# Fitting a nanobody to Brugia malayi cystatin cpi-1

This site on cystatin cpi-1 from Brugia malayi posed a mixed chemical problem. A binder had to cover a loop bearing proline and tryptophan, satisfy polar groups among hydrophobic strand residues, and complement an acidic helix. All structures and changes in binding described here were computed, not measured.

Target sequence: REIRLSRATYNEDDEEIQEVAEKAMEQVNDQTRYRNLYKLVRVISAQTQVVAGIKYYLTILAAPTTCRKGAVGMNPMKCTIDSSKPTKQFKIEVWSAPWQNTFKVTLT

Starting nanobody: EVQLVESGGGLVQPGRSLTLSCAASGFPFSKYAMGWYRQAPGKQRELVAAIQRDMPEYADSVKGRFTISRDNAKNSIYLQMNSLRPEDTALYYCAARNPVTLIGYWGQGTQVTVSS

Modelled complex:
């Protein structure tokens, strides 16, 4: 129902964008089939769109860590990057709608 | 200890205005999305207005009449309610939500009654 069709470019170094991207890595790791956790390296680009809440369109660079995925999630930001393996880019959409109790990540 | 304290409710005639205030403490206020909900007797609690960063959002029933604002220096949000109608009668709650973790807090509410 929202008629806002444009996206606003956002500073990728912004603290809000960094926090959103770091939290999004939990769901990125849940939605991929790599054995080890990936950790955010940096946000390459960010756009936002006002909807019911805010939708973030992020391109992020992430690196595999020495932490293996387990039954209980780990905070990837506390894991050491495995520098012997290549980084990967992910394009993601994050929908933050706190009034609907929603923080949802979609790989695109 | 997290506290959200609403004030400014009261009894007013239709067509008049009220300003609600919510003073917050105990959490990093500027990082939270803030909002006003209301609950009329026998109805579900509904979102009235919210502000995430500096971007407000309103229920359709209050657009053009209500304005939400925030003052991060005072850890406060406000709801300016103009052109009040009897259907705006409700208990109004201040709410806070972390937009990343979804941790949230509620105030105790302030009553607004719009009646002749």
């Amino acid at each position: 129902r929202e008629i806002r069709l444009s996206r606003a470019t956002y500073n990728e170094d912004d603290e809000e964008i960094q926090e959103v991207a770091e939290k999004a890595m939990e769901q990125v790791n849940d939605q991929t089939r790599y054995r080890n956790l990936y950790k955010l390296v940096r946000v390459i680009s960010a756009q936002t769109q006002v909807v019911a809440g805010i939708k973030y369109y992020l391109t992020i660079l992430a690196a595999p860590t020495t932490c293996r995925k387990g039954a209980v999630g780990m905070n990837p930001m506390k894991c050491t990057i495995d520098s012997s393996k290549p980084t990967k880019q992910f394009k993601i959409e994050v929908w933050s709608a706190p009034w609907q109790n929603t923080f949802k990540v979609t790989l695109t | 200890e997290v506290q959200l304290v609403e004030s400014g409710g009261g009894l007013v005639q239709p067509g008049r205005s009220l300003t609600l205030s919510c003073a917050a403490s105990g959490f990093p206020f500027s990082k939270y999305a803030m909002g006003w909900y209301r609950q009329a007797p026998g109805k579900q609690r509904e979102l009235v207005a919210a502000i995430q960063r500096d971007m407000p959002e309103y229920a359709d029933s209050v657009k053009g009449r209500f304005t939400i604002s925030r003052d991060n220096a005072k850890n406060s949000i406000y709801l300016q309610m103009n052109s009040l109608r009897p259907e705006d009668t409700a208990l109004y709650y201040c709410a806070a939500r972390n937009p990343v973790t979804l941790i949230g807090y509620w105030g105790q509410g302030t009553q607004v009654t719009v009646s002749s």

Numbering is sequential along each chain and follows no antibody scheme. Each step made one substitution in the working design, the best sequence up to that point.

## CDR3 against the strand and helix

Step 1, P99V in CDR3, left predicted affinity about the same. Valine kept the backbone hydrogen bond to target S96 and added contact with target P98, but binder V100 lost target F103. The changes may have offset each other, and proline stayed.

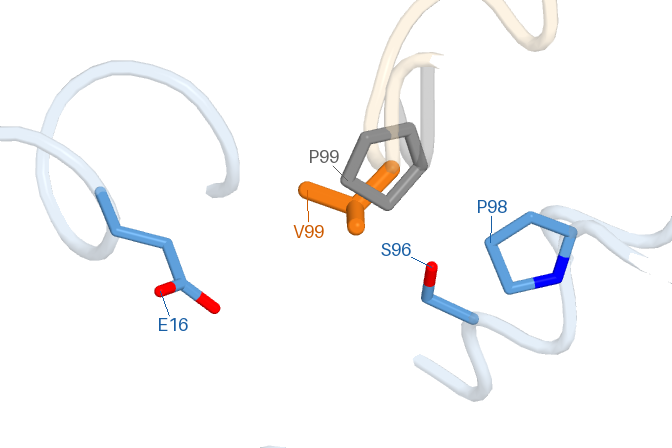
P99V beside target E16, S96 and P98, with the old side chain gray, the new one orange and target residues blue. The close-ups each come from a single predicted structure, whose polar contacts are dashed; only those that persist from model to model count as bonds in the text.

In step 2, V100Q in CDR3, computed binding held roughly level. Glutamine lay against target V20, K23 and F103 just as valine had, suggesting that this patch tolerated a longer, more polar side chain. The working design kept valine.

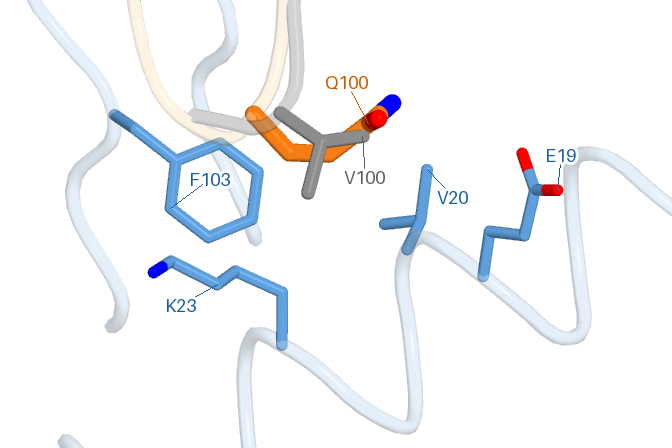
V100Q with target E19, V20, K23 and F103.

## CDR2 and its CDR3 neighbor

Step 3, Q52D in CDR2, was strongly disfavored by the calculation and discarded. Glutamine had rested on target I54 and P98 while hydrogen bonding to target S96. With aspartate, no reliable binding arrangement emerged. A shorter reach and a charge near hydrophobic surface were plausible causes, though there were no contacts to check them against.

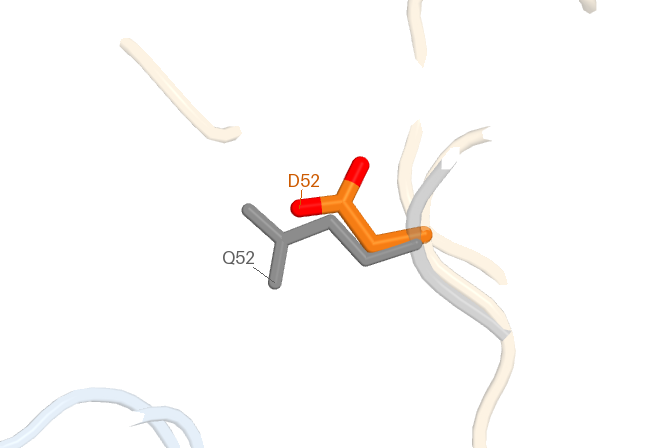
Q52D with the old binder overlaid on the new pose and no target residue near enough to draw.

With M55V in CDR2, step 4, computed binding went up, and valine entered the working design. Methionine had touched target V50 and I54, whereas valine met only V50. The contacts did not explain the gain, although a less flexible side chain may have cost less to hold in place.

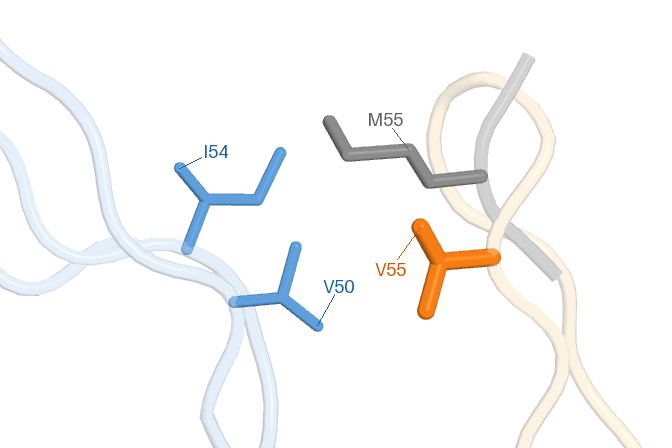
M55V with target V50 and I54.

Step 5 repeated P99V on this background, and predicted affinity was essentially unchanged. Both residues touched target P98 and made the backbone bond to target S96, so valine offered nothing new locally and was not retained.

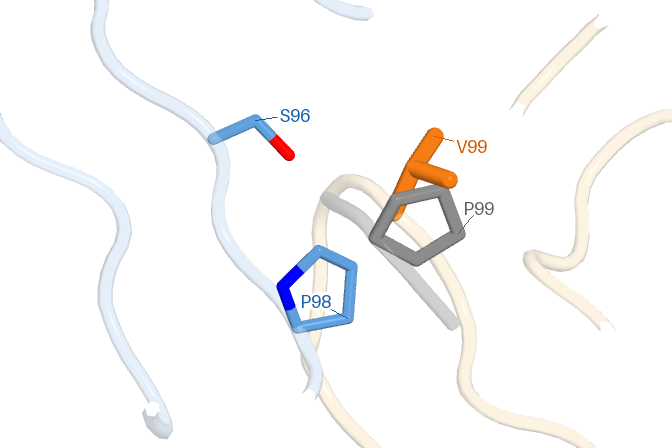
P99V with target S96 and P98.

Q52H, step 6, gave lower predicted affinity and was dropped. Histidine kept target I54 but hydrogen bonded to target E16 in place of S96. Binder A33 and A50 also lost target W99, and binder K31 lost its salt bridge to target E19. The new bond apparently could not repay those losses.

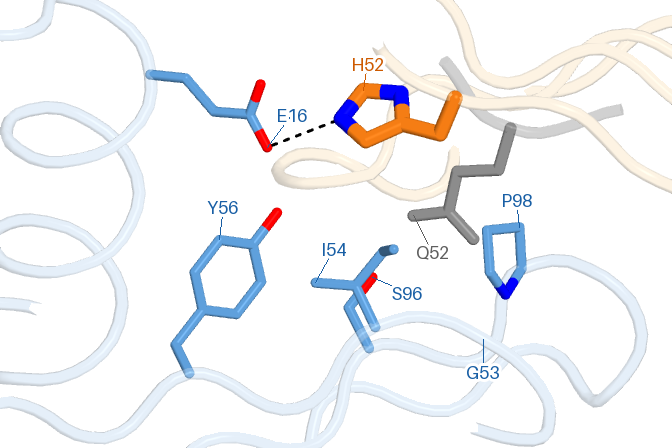
Q52H with target E16, I54, S96 and P98.

Step 7, E57Q in CDR2, was favored by the calculation and carried forward. Glutamate had only grazed target A52, G53 and W99, and glutamine merely brushed the latter two. With no new contact, the benefit probably came from removing a negative charge that had no partner on this loop.

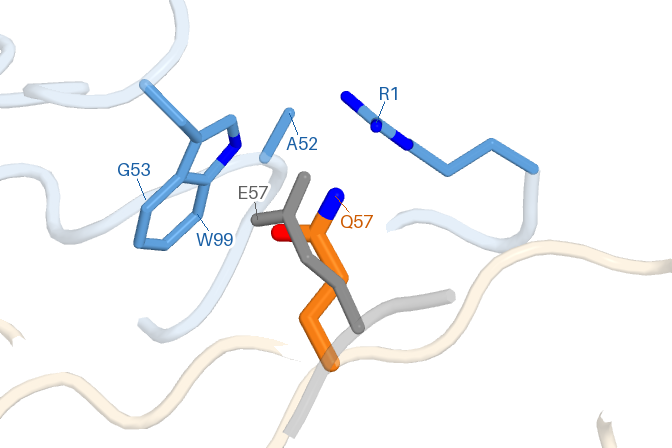
E57Q with target R1, A52, G53 and W99.

When step 8 applied P99V to the updated design, computed binding went down, so proline remained. Valine reached target E16 while preserving proline's contacts. However, binder Q52 lost its hydrogen bond to target S96, and binder R53 lost target T48. The effect of this substitution seemed to depend on its surroundings.

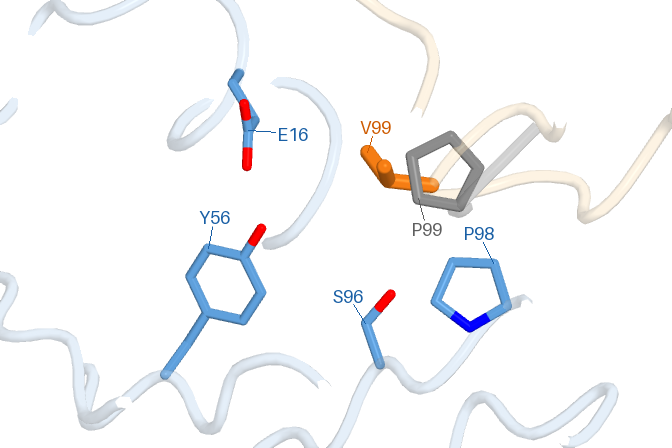
P99V with target E16, Y56, S96 and P98.

Step 9 retried Q52H, which was again disfavored by the calculation and left out. Histidine once more exchanged target S96 for E16. The nanobody shifted, and although its framework Y37 gained a hydrogen bond to target W99, its L47 and A50 came away from that tryptophan. Both histidine models thus linked a redirected bond with poorer packing around the loop.

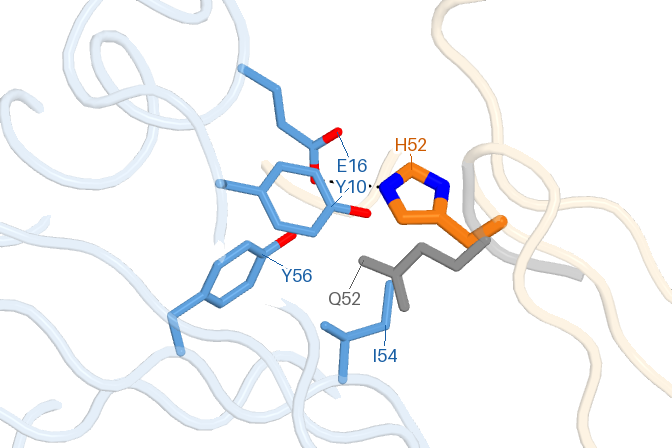
Q52H with target Y10, E16, I54 and Y56, the old binder overlaid on the new pose.

For P99I in CDR3, step 10, predicted affinity was higher, and isoleucine joined the working design. It traded contact with target P98 for E16 and kept the backbone bond to target S96. Binder Q52 also gained a bond to the S96 backbone. Valine had reached E16 in step 8 without benefit, so the reinforced bonding of Q52 may have mattered more. That was at best a partial explanation, since the same extra bond had appeared in neutral steps.

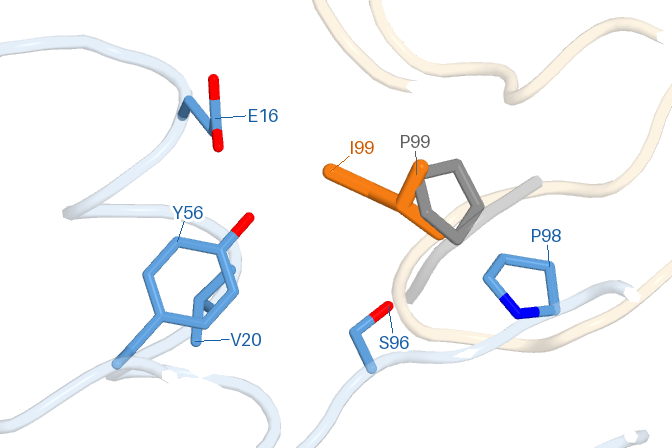
P99I with target E16, V20, Y56, S96 and P98.

## Around the target's tryptophan loop

Step 11, Q52R, sent computed binding sharply down and was rejected. Arginine formed a salt bridge with target E16 and a hydrogen bond with target Y10, but gave up target S96 and P98. Binder K31 also lost target E19. Charge pairing here appeared a poor replacement for glutamine's fit.

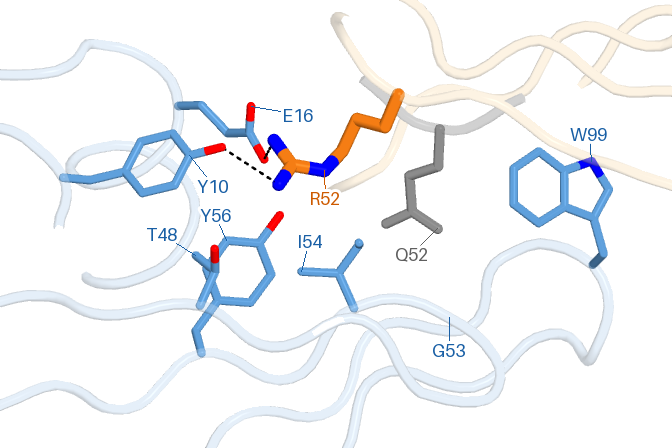
Q52R with target Y10, E16, I54 and Y56.

A33Y in CDR1, step 12, made predicted affinity far lower, and alanine stayed. Its methyl group had sat against target P98 and W99, while the tyrosine variant could not be placed with confidence. Most likely there was no room for an aromatic ring.

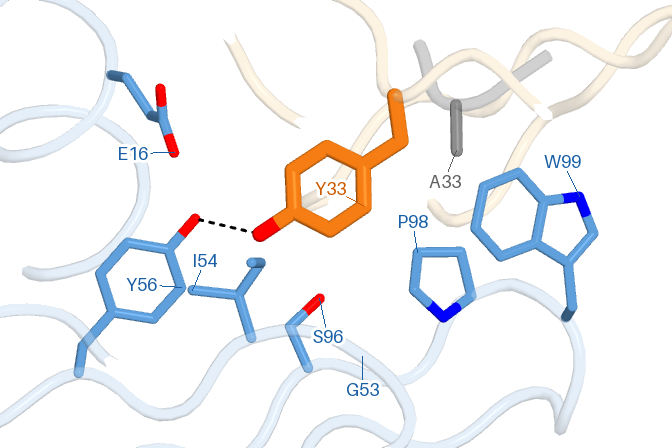
A33Y with target I54, S96, P98 and W99.

Step 13, Q52T, was heavily disfavored by the calculation and set aside. Threonine still touched target I54 but lost P98 and the hydrogen bonds to S96, and binder A33 also lost target P98. Although polar, threonine was probably too short to span the same gap.

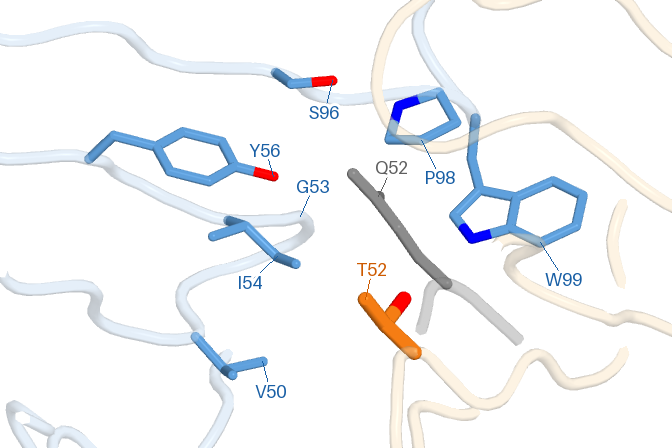
Q52T with target I54, S96, P98 and W99.

In step 14, A50I in CDR2, computed binding fell, so alanine was kept. Either residue contacted target W99, but with isoleucine, binder L47 lost that tryptophan and binder Q52 lost a hydrogen bond to target S96. The added bulk seemed to disturb its neighbors.

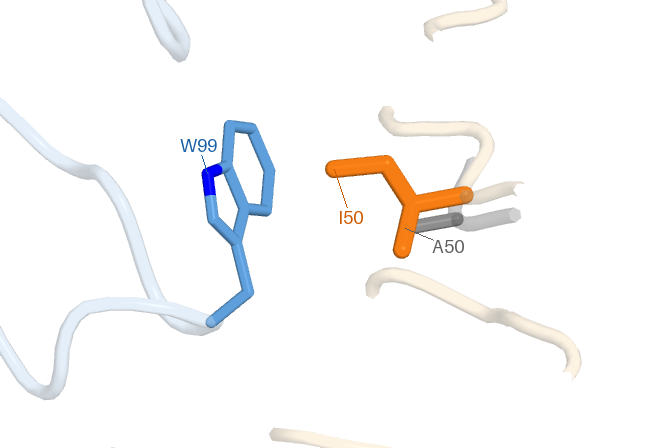
A50I with target W99.

## The CDR2 rim

Step 15, V55Y, made little difference to predicted affinity, and valine remained. Tyrosine met target V50 just as valine had. Tolerance of so large a ring suggested that small size alone was not behind valine's advantage over methionine.

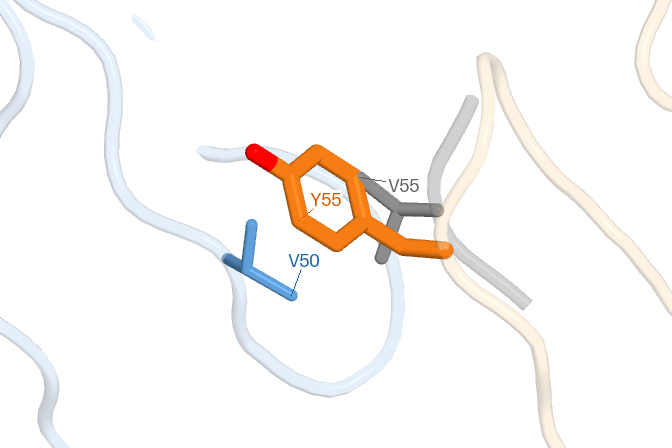
V55Y with target V50.

Step 16, Q57E, lowered computed binding and was not adopted. The restored glutamate leaned on target W99, but binder R97 lost hydrogen bonds to target N101 and the backbone of target P98. Together with step 7, this supported a preference for the neutral amide over the acid.

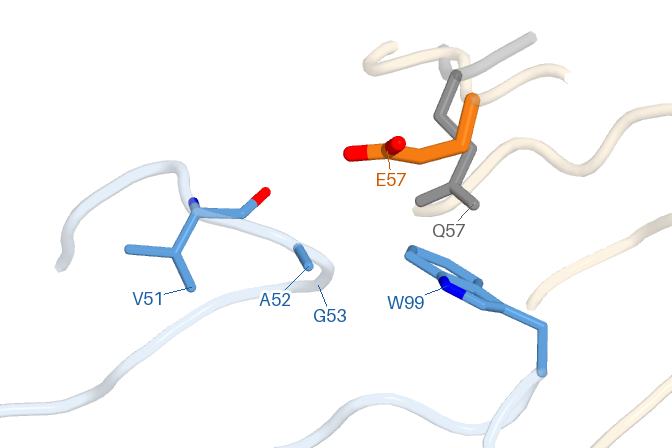
Q57E with target V51, A52, G53 and W99.

## The interface as a whole

The best design combined M55V, E57Q and P99I. Its predicted affinity was far higher than that of the starting nanobody, with moderate confidence in the modelled interface.

Final nanobody: EVQLVESGGGLVQPGRSLTLSCAASGFPFSKYAMGWYRQAPGKQRELVAAIQRDVPQYADSVKGRFTISRDNAKNSIYLQMNSLRPEDTALYYCAARNIVTLIGYWGQGTQVTVSS

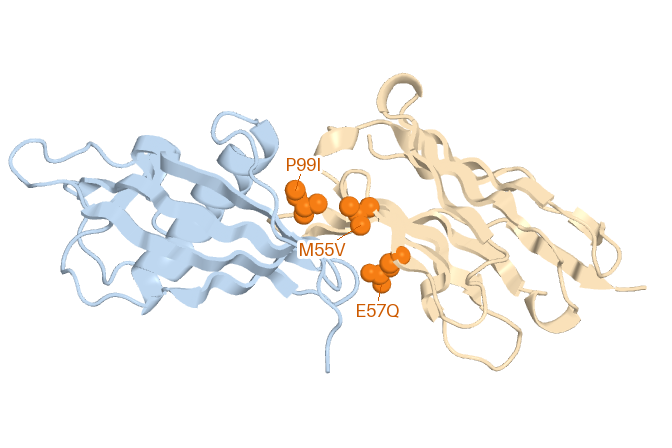
The whole final complex, with the target pale blue, the binder pale orange and side chains that differ from the start as orange spheres.

The predictions favored glutamine at binder position 52, lying across target I54 and P98 and hydrogen bonding to S96. Aspartate, histidine, arginine and threonine all fared worse. Around target W99, they favored small alanines at binder positions 33 and 50, alongside framework L47. They also preferred isoleucine at binder 99, neutral glutamine at 57, and valine over methionine at 55, where tyrosine did about as well. Binder position 100 accepted valine or glutamine.

In the model, binder K31 paired with target E15 and E19, binder R53 paired with target E16, and binder R97 and L102 held target P98 and N101. These positions were never varied, so their importance remained an inference. On the calculated evidence, the things to avoid were bulk at binder 33 and 50, an acid at 57, and new contacts gained at the expense of Q52's bonding to target S96.